# Minibinder variants against the ribonuclease VapC

The binder covered a mostly helical surface of the bacterial ribonuclease VapC, where hydrophobic side chains lay among polar and charged ones, bordered by short stretches of strand and loop. All structures and binding changes described here were predicted computationally, and none was observed in an experiment.

Target sequence: MNMAAILDTSFLIATFNNKDKNHASVIKVARELNESLVLPISVLPEVCYLIASRMGHFYMRRFLTQLAASNTILEAITLTDLQRVAEILEEYADSQLDFVDATIVAIAERLNINKVLTLDRRDFSIIRPRHCSYFDILP

Starting binder, 69 residues: MIRYKYSFRDFITIMQLAIFYGDPNNPESVRIVEEFQEAAQARPPGSITIAEIEEAIAKLKAAKERAEQ

Folding the sequences together gives this model.
């Protein structure tokens, strides 16, 4: 069975900006991945906002049409996920974990996904999810 | 005829062609990216070669030069 990985905002945005210091590292990961990619629906508004504000409305529209034509899995957030998100945010209140990060954790737990594609290594490295000892963070 | 969904790598490549080499105000540039998209969907995910990417980049650069005449 092919493993899965969860896409976070920071990883995706870095692939679209060749002046980002992390660009080379995220591209290397993207090239080498064989996993099915899961994009939490909560990440989509953040990505769209950043693309539109930094690059323009045309590129936001293109991103959406390209994403829709891709084999990326767009994962919804359930009411049960929201209950879990609230617990996670309370548990990590002093680390300034945001809503989107907490949804990634909740979805990862529900789908049994250990791999997270993000530049926010510090935030995700301190999280101890219920389904595994720690996240496998890339890059 | 089989029509494939893009792999993540192909998705990123197509976005990068449009962002780094394309021009949304140049119809020729838009068409070149769209033709690359169509070619990608006609093939198994991940089968696009570096040579094909370089060719698309060259076409986009040429389209930019023509628009500047």
């Amino acid at each position: 069975m092919n493993m899965a990985a969860i896409l976070d905002t920071s990883f995706l945005i870095a692939t679209f900006n060749n002046k980002d210091k992390n660009h080379a590292s995220v591209i290397k990961v993207a090239r080498e991945l064989n996993e099915s990619l899961v994009l939490p629906i909560s990440v989509l508004p953040e990505v769209c906002y950043l693309i539109a504000s930094r690059m323009g409305h045309f590129y936001m529209r293109r991103f959406l049409t390209q994403l829709a034509a891709s084999n990326t899995i767009l994962e919804a957030i359930t009411l049960t996920d929201l209950q879990r998100v609230a617990e996670i945010l309370e548990e990590y209140a002093d680390s300034q974990l945001d809503f989107v990060d907490a949804t990634i954790v909740a979805i990862a737990e529900r789908l049994n996904i250990n791999k997270v594609l993000t530049l926010d290594r510090r935030d995700f490295s301190i999280i101890r999810p219920r389904h595994c000892s720690y996240f496998d963070i890339l890059p | 005829m089989i029509r494939y969904k893009y792999s993540f790598r192909d998705f990123i490549t197509i976005m990068q062609l449009a962002i780094f080499y394309g021009d949304p105000n140049n119809p020729e540039s838009v068409r070149i990216v769209e033709e690359f998209q169509e070619a990608a969907q006609a093939r198994p995910p991940g089968s696009i070669t570096i040579a094909e990417i370089e060719e698309a980049i060259a076409k986009l650069k040429a389209a930019k030069e023509r628009a500047e005449q």

The binder's first helix made most of the contacts, helped by the flanking loops and the second helix. Each candidate was made from, and compared with, the reference: the best design up to that point.

## Q to A at position 37

With Q to A at position 37, the candidate came out ahead in the prediction and became the reference. On the binder's second helix, Q37 had hydrogen-bonded to target R62 and Q66, whereas alanine only grazed Q66. Binder F11 also gained a contact with target F16. The lost bonds may not have repaid the cost of immobilizing glutamine and stripping away its water.

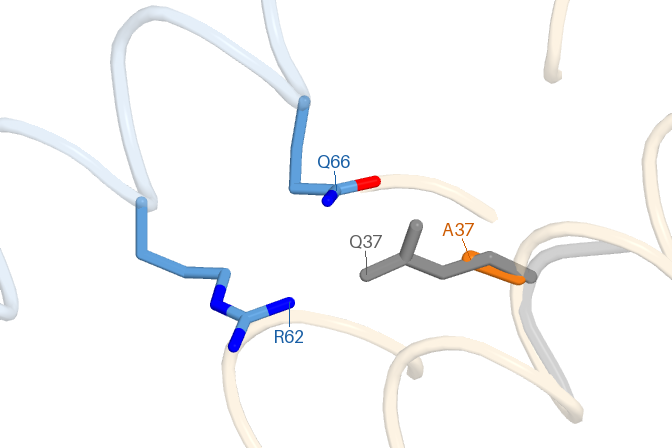
Q to A at position 37 beside target R62 and Q66, with the old side chain gray, the new one orange and target residues blue. The close-ups each come from a single predicted structure, whose polar contacts are dashed; some don't hold up in repeat predictions, and the text doesn't count them.

## F to N at position 8, R to W at position 9

Combining F to N at position 8 with R to W at position 9 was computed to be strongly unfavorable. On the first helix, binder F8 had filled a pocket formed by target L7, F11, L12, A30 and L37, of which asparagine reached only L37. Tryptophan stayed against target R31 but lost arginine's hydrogen bond to its backbone. Emptying the hydrophobic pocket was probably the main cost, although the mutations were not tested separately.

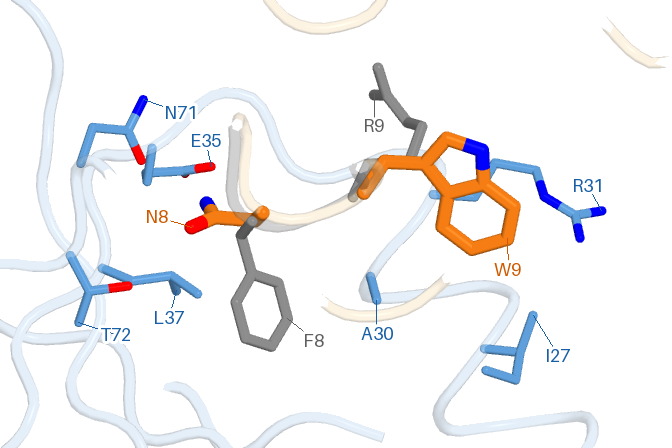
F to N at position 8 and R to W at position 9, near target A30, R31 and L37.

## F to L at position 11, E to I at position 34

The prediction hardly moved for F to L at position 11 with E to I at position 34. Leucine, on the first helix, kept contact with target F63, Q66 and L67 but gave up F16 and S70, so a smaller hydrophobic residue seemed adequate. On the second helix, isoleucine only brushed target R62, as glutamate had. Neither mutation was kept.

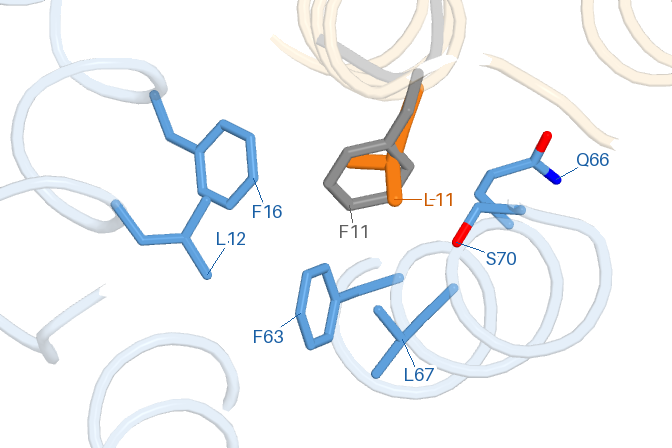
F to L at position 11, among target F16, F63, Q66, L67 and S70.

## A to N at position 42

A to N at position 42 came out level in the prediction and was set aside. Neither side chain at this second-helix position made lasting contact with the target, which likely explains the tie.

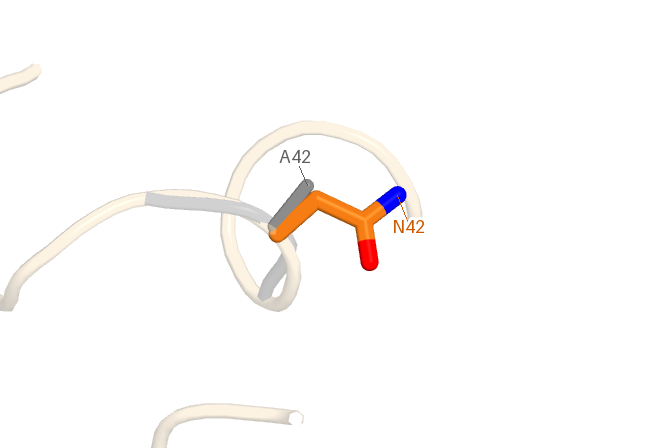
A to N at position 42, with no target residue close enough to be drawn.

## P to E at position 24, R to E at position 31

Together, P to E at position 24 and R to E at position 31 were computed to be neutral, and the reference stood. In the loop after the first helix, glutamate lay against target F58 and Y59 as proline had, suggesting that this contact did not require a ring. Binder position 31, on the second helix, stayed clear of the target.

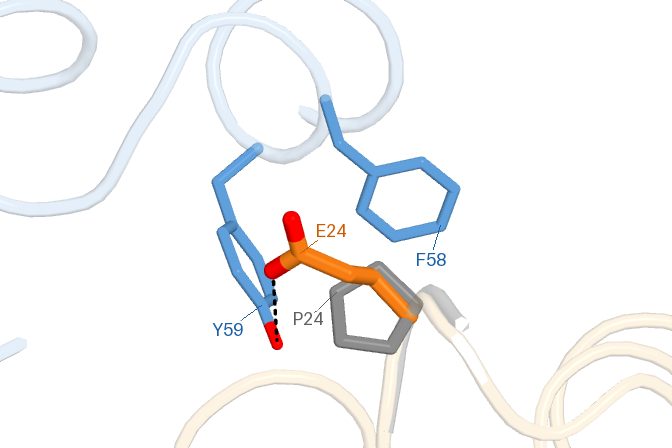
P to E at position 24, beside target F58 and Y59.

## V to Q at position 33

V to Q at position 33 made little predicted difference and was not retained. Valine, on the second helix, had only skimmed target R62, while glutamine hydrogen-bonded to it. Competition from water may have left that bond with little net value.

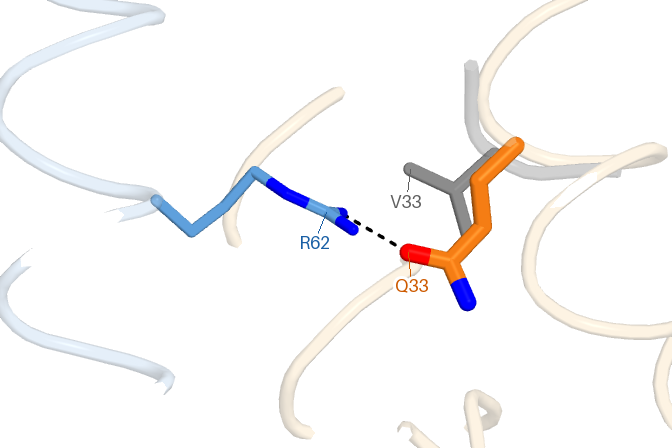
V to Q at position 33, next to target R62.

## Y to Q at position 4, F to Q at position 8

The candidate with Y to Q at position 4 and F to Q at position 8 came out far behind in the prediction. The binder's opening loop lost only a faint contact between Y4 and target A69. Binder Q8 formed a backbone hydrogen bond with target N71 but touched only L37 in the pocket, and binder I12 lost target T15 and F16. A polar side chain again appeared to be a poor substitute for the buried ring.

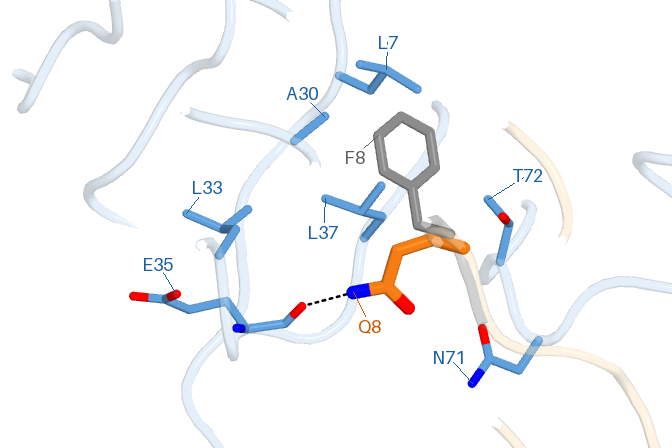
F to Q at position 8, with target L7, A30, L37 and N71.

## Y to L at position 6, I to D at position 50

Y to L at position 6 with I to D at position 50 was computed to be favorable, and both mutations entered the reference. In the opening loop, leucine preserved the backbone hydrogen bonds to target A69 and N71 and the contacts with A69 and S70, but lost tyrosine's bond and contact with target Q66. Binder position 50, on the third helix, had no stable contact before or after. The contacts did not explain the gain, and neither mutation could be credited alone.

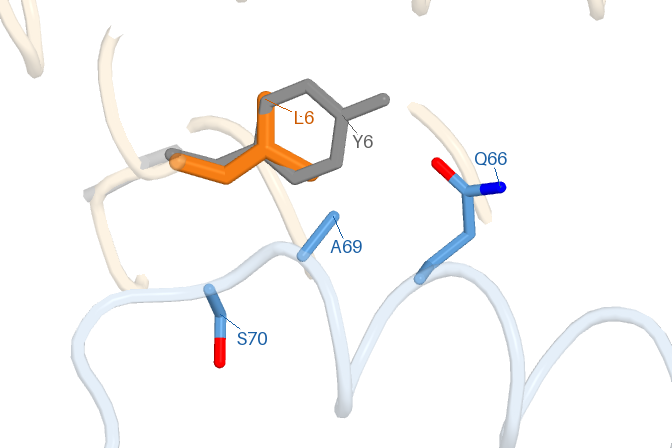
Y to L at position 6, alongside target Q66, A69 and S70.

## D to E at position 10, E to D at position 34

D to E at position 10 with E to D at position 34 came out ahead in the prediction, and both were carried forward. Binder E34 had scarcely met target R62, but the shorter aspartate formed a salt bridge with it, and binder L6 now reached target Q66. Position 10, on the first helix, remained outside the interface. Better placement of the negative charge is a plausible cause, though it was not isolated.

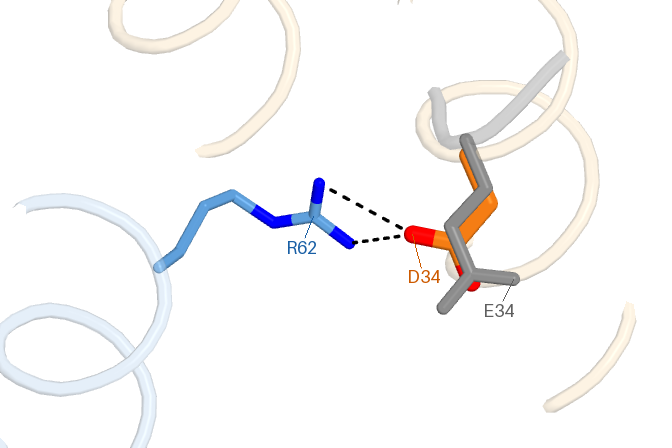
E to D at position 34, next to target R62.

## I to F at position 12, F to Q at position 20

Pairing I to F at position 12 with F to Q at position 20 was computed to be unfavorable. Both lay on the first helix. The new ring at position 12 met target I27 and A30 instead of T15 and F16. Binder F20 had spanned target F16, N17, N18 and H23, whereas glutamine reached only N18. Each mutation withdrew a hydrophobic partner from target F16, which may account for the result.

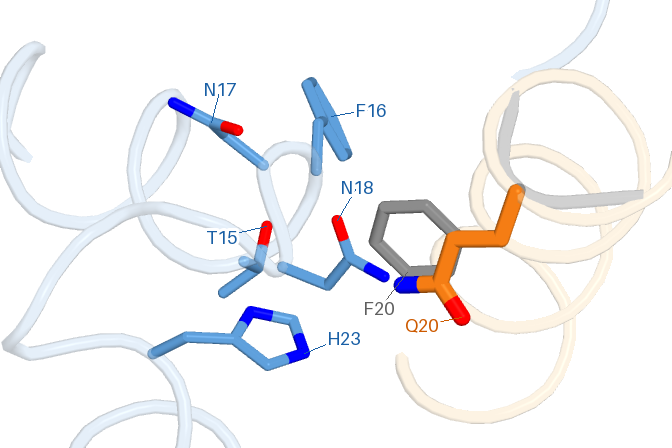
F to Q at position 20, near target F16, N17, N18 and H23.

## I to Q at position 14, A to Y at position 18

No clear predicted change followed I to Q at position 14 with A to Y at position 18, so neither was kept. On the first helix, glutamine maintained isoleucine's contact with target Q66. Tyrosine reached much further than alanine, resting against target F58, Y59, R62 and Q66 and hydrogen-bonding to R62. The contacts alone did not explain why this broader coverage brought no gain.

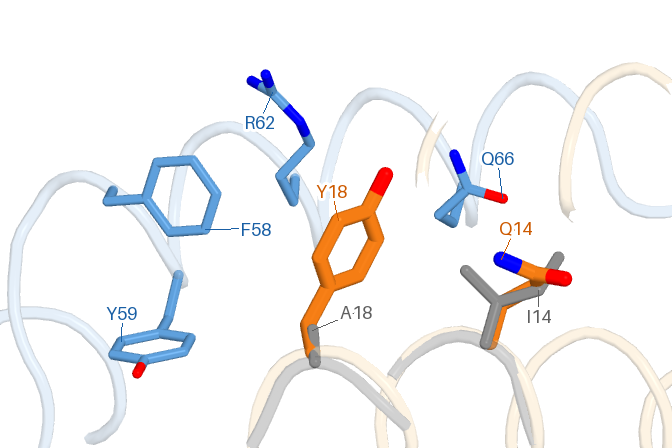
I to Q at position 14 and A to Y at position 18, with target F58, Y59, R62 and Q66.

## V to A at position 33

V to A at position 33 was computed to be neutral, leaving the reference unchanged. Valine by now rested against target R62, and alanine lost that contact. As glutamine had also tied here, the position appeared to contribute little.

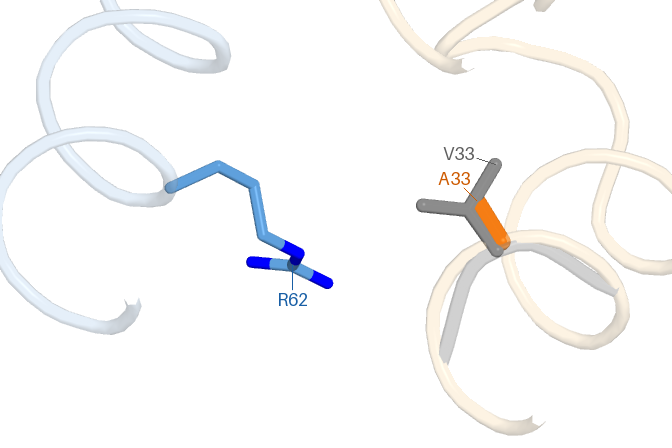
V to A at position 33, beside target R62.

## F to I at position 8, I to M at position 19

With F to I at position 8 and I to M at position 19, the candidate came out behind in the prediction. Methionine, late in the first helix, retained the contacts with target F16, M55 and Y59. Isoleucine at position 8 reached only target L37, and binder I12 again lost target F16. Hydrophobicity alone seemed insufficient for the pocket, which probably also needed the size and shape of the ring.

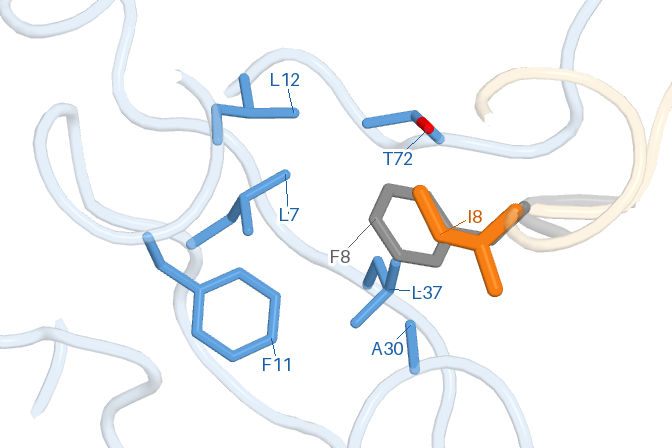
F to I at position 8, among target L7, F11, L12, A30 and L37.

## K to R at position 5, Q to R at position 41

K to R at position 5 plus Q to R at position 41 tied with the reference in the prediction and was dropped. In the opening loop, binder R5 kept lysine's contacts with target S70 and N71 and added a hydrogen bond to the backbone of target A68. On the second helix, binder R41 met target A69 more fully than glutamine had. These additions at the rim were apparently worth little.

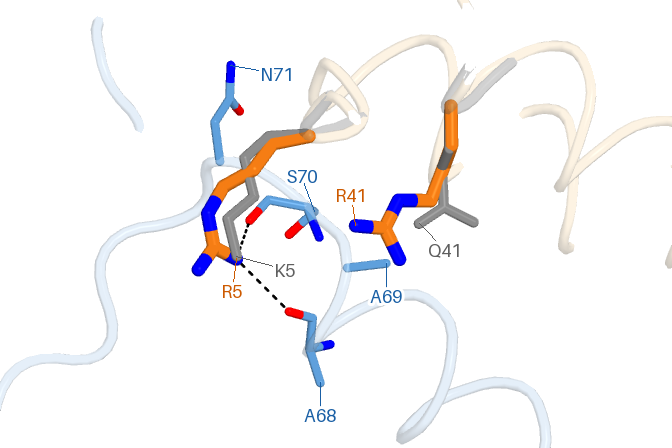
K to R at position 5 and Q to R at position 41, near target A68, A69, S70 and N71.

## F to V at position 11, I to M at position 12

The computed effect of F to V at position 11 with I to M at position 12 was about nil, and neither was adopted. Valine held target F63 and Q66 but lost L67. Methionine kept target T15 and traded F16 for I27 and A30. Binder F8 also lost target F11 and A30, while binder M15 and A18 gained Y59. The helix seemed to tolerate some repacking with these positions still hydrophobic.

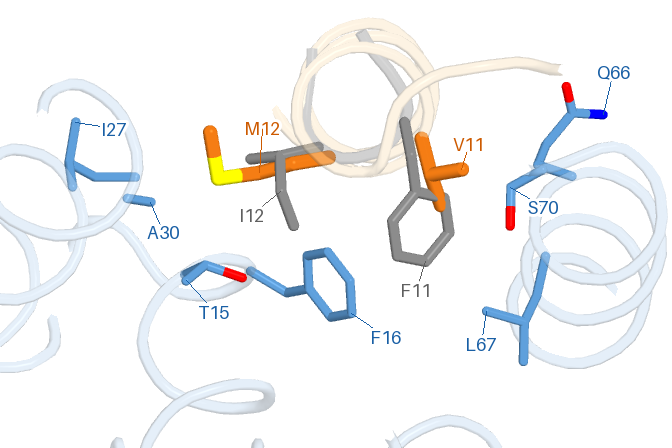
F to V at position 11 and I to M at position 12, with target T15, F16, I27, A30, Q66 and L67.

## A to S at position 18, P to E at position 24

A to S at position 18 with P to E at position 24 came out even in the prediction, and the reference stayed. Serine hydrogen-bonded to target R62, which alanine had only grazed, and glutamate again lay against target F58 and Y59. As before, a new uncharged partner for target R62 brought no evident benefit.

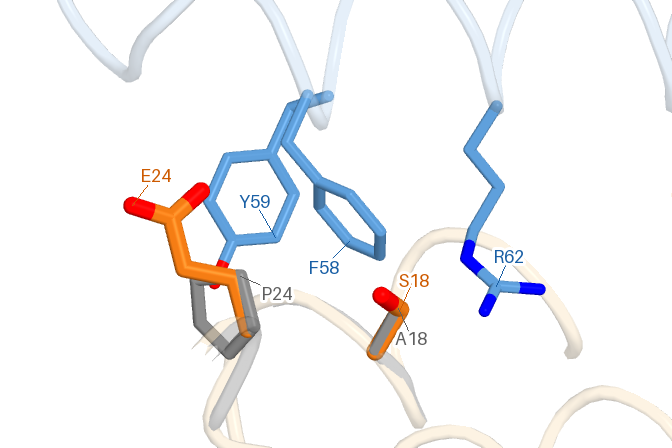
A to S at position 18 and P to E at position 24, beside target F58, Y59 and R62.

## K to Y at position 5, Q to H at position 41

K to Y at position 5 with Q to H at position 41 was computed to be unfavorable. Tyrosine kept lysine's contacts with target S70 and N71, and both new rings leaned on target A69. Elsewhere, binder V30 lost target F58. Crowding or the loss of lysine's charge might have mattered, but the contacts gave no clear explanation.

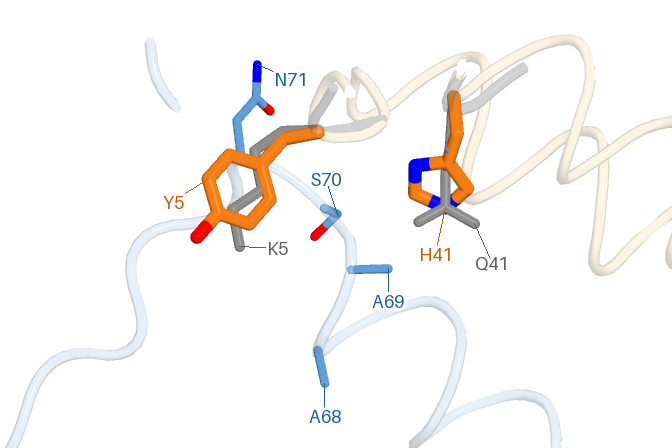
K to Y at position 5 and Q to H at position 41, near target A68, A69, S70 and N71.

## The resulting design

The best design combined Y to L at position 6, D to E at position 10, E to D at position 34, Q to A at position 37 and I to D at position 50. It came out far ahead of the start in the prediction, and its interface was modelled with confidence.

Final sequence: MIRYKLSFREFITIMQLAIFYGDPNNPESVRIVDEFAEAAQARPPGSITDAEIEEAIAKLKAAKERAEQ

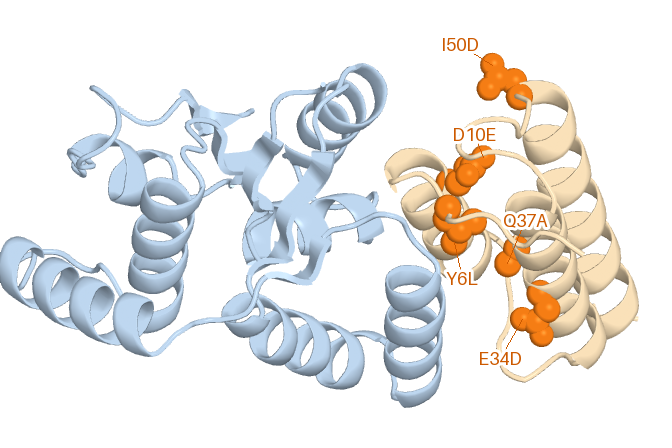
The whole final complex, with the target pale blue, the binder pale orange and side chains that differ from the start as orange spheres.

## What VapC wants from a binder

The predictions favored a hydrophobic face on the first helix, anchored by binder F8 in the pocket of target L7, F11, L12, A30 and L37. Every candidate that replaced this ring fell behind, the polar replacements furthest, though each carried a second mutation. Binder I12, M15, I19 and F20 surrounded target F16, while binder position 11, facing target F63, accepted smaller hydrophobic residues.

Around this core, the favored design had leucine at position 6, its backbone paired with target A69 and N71, a small alanine at position 37, and aspartate at position 34 opposite target R62. Only the alanine's benefit was shown in isolation. Binder positions 14, 18, 24, 31, 33 and 42 tolerated the substitutions tried.

The predictions argued against smaller or polar residues at position 8, a ring at position 12 combined with a polar residue at 20, and rings at both 5 and 41. They favored keeping the target's hydrophobic surface covered, and gave no clear reward for extra uncharged hydrogen-bond partners at its edge.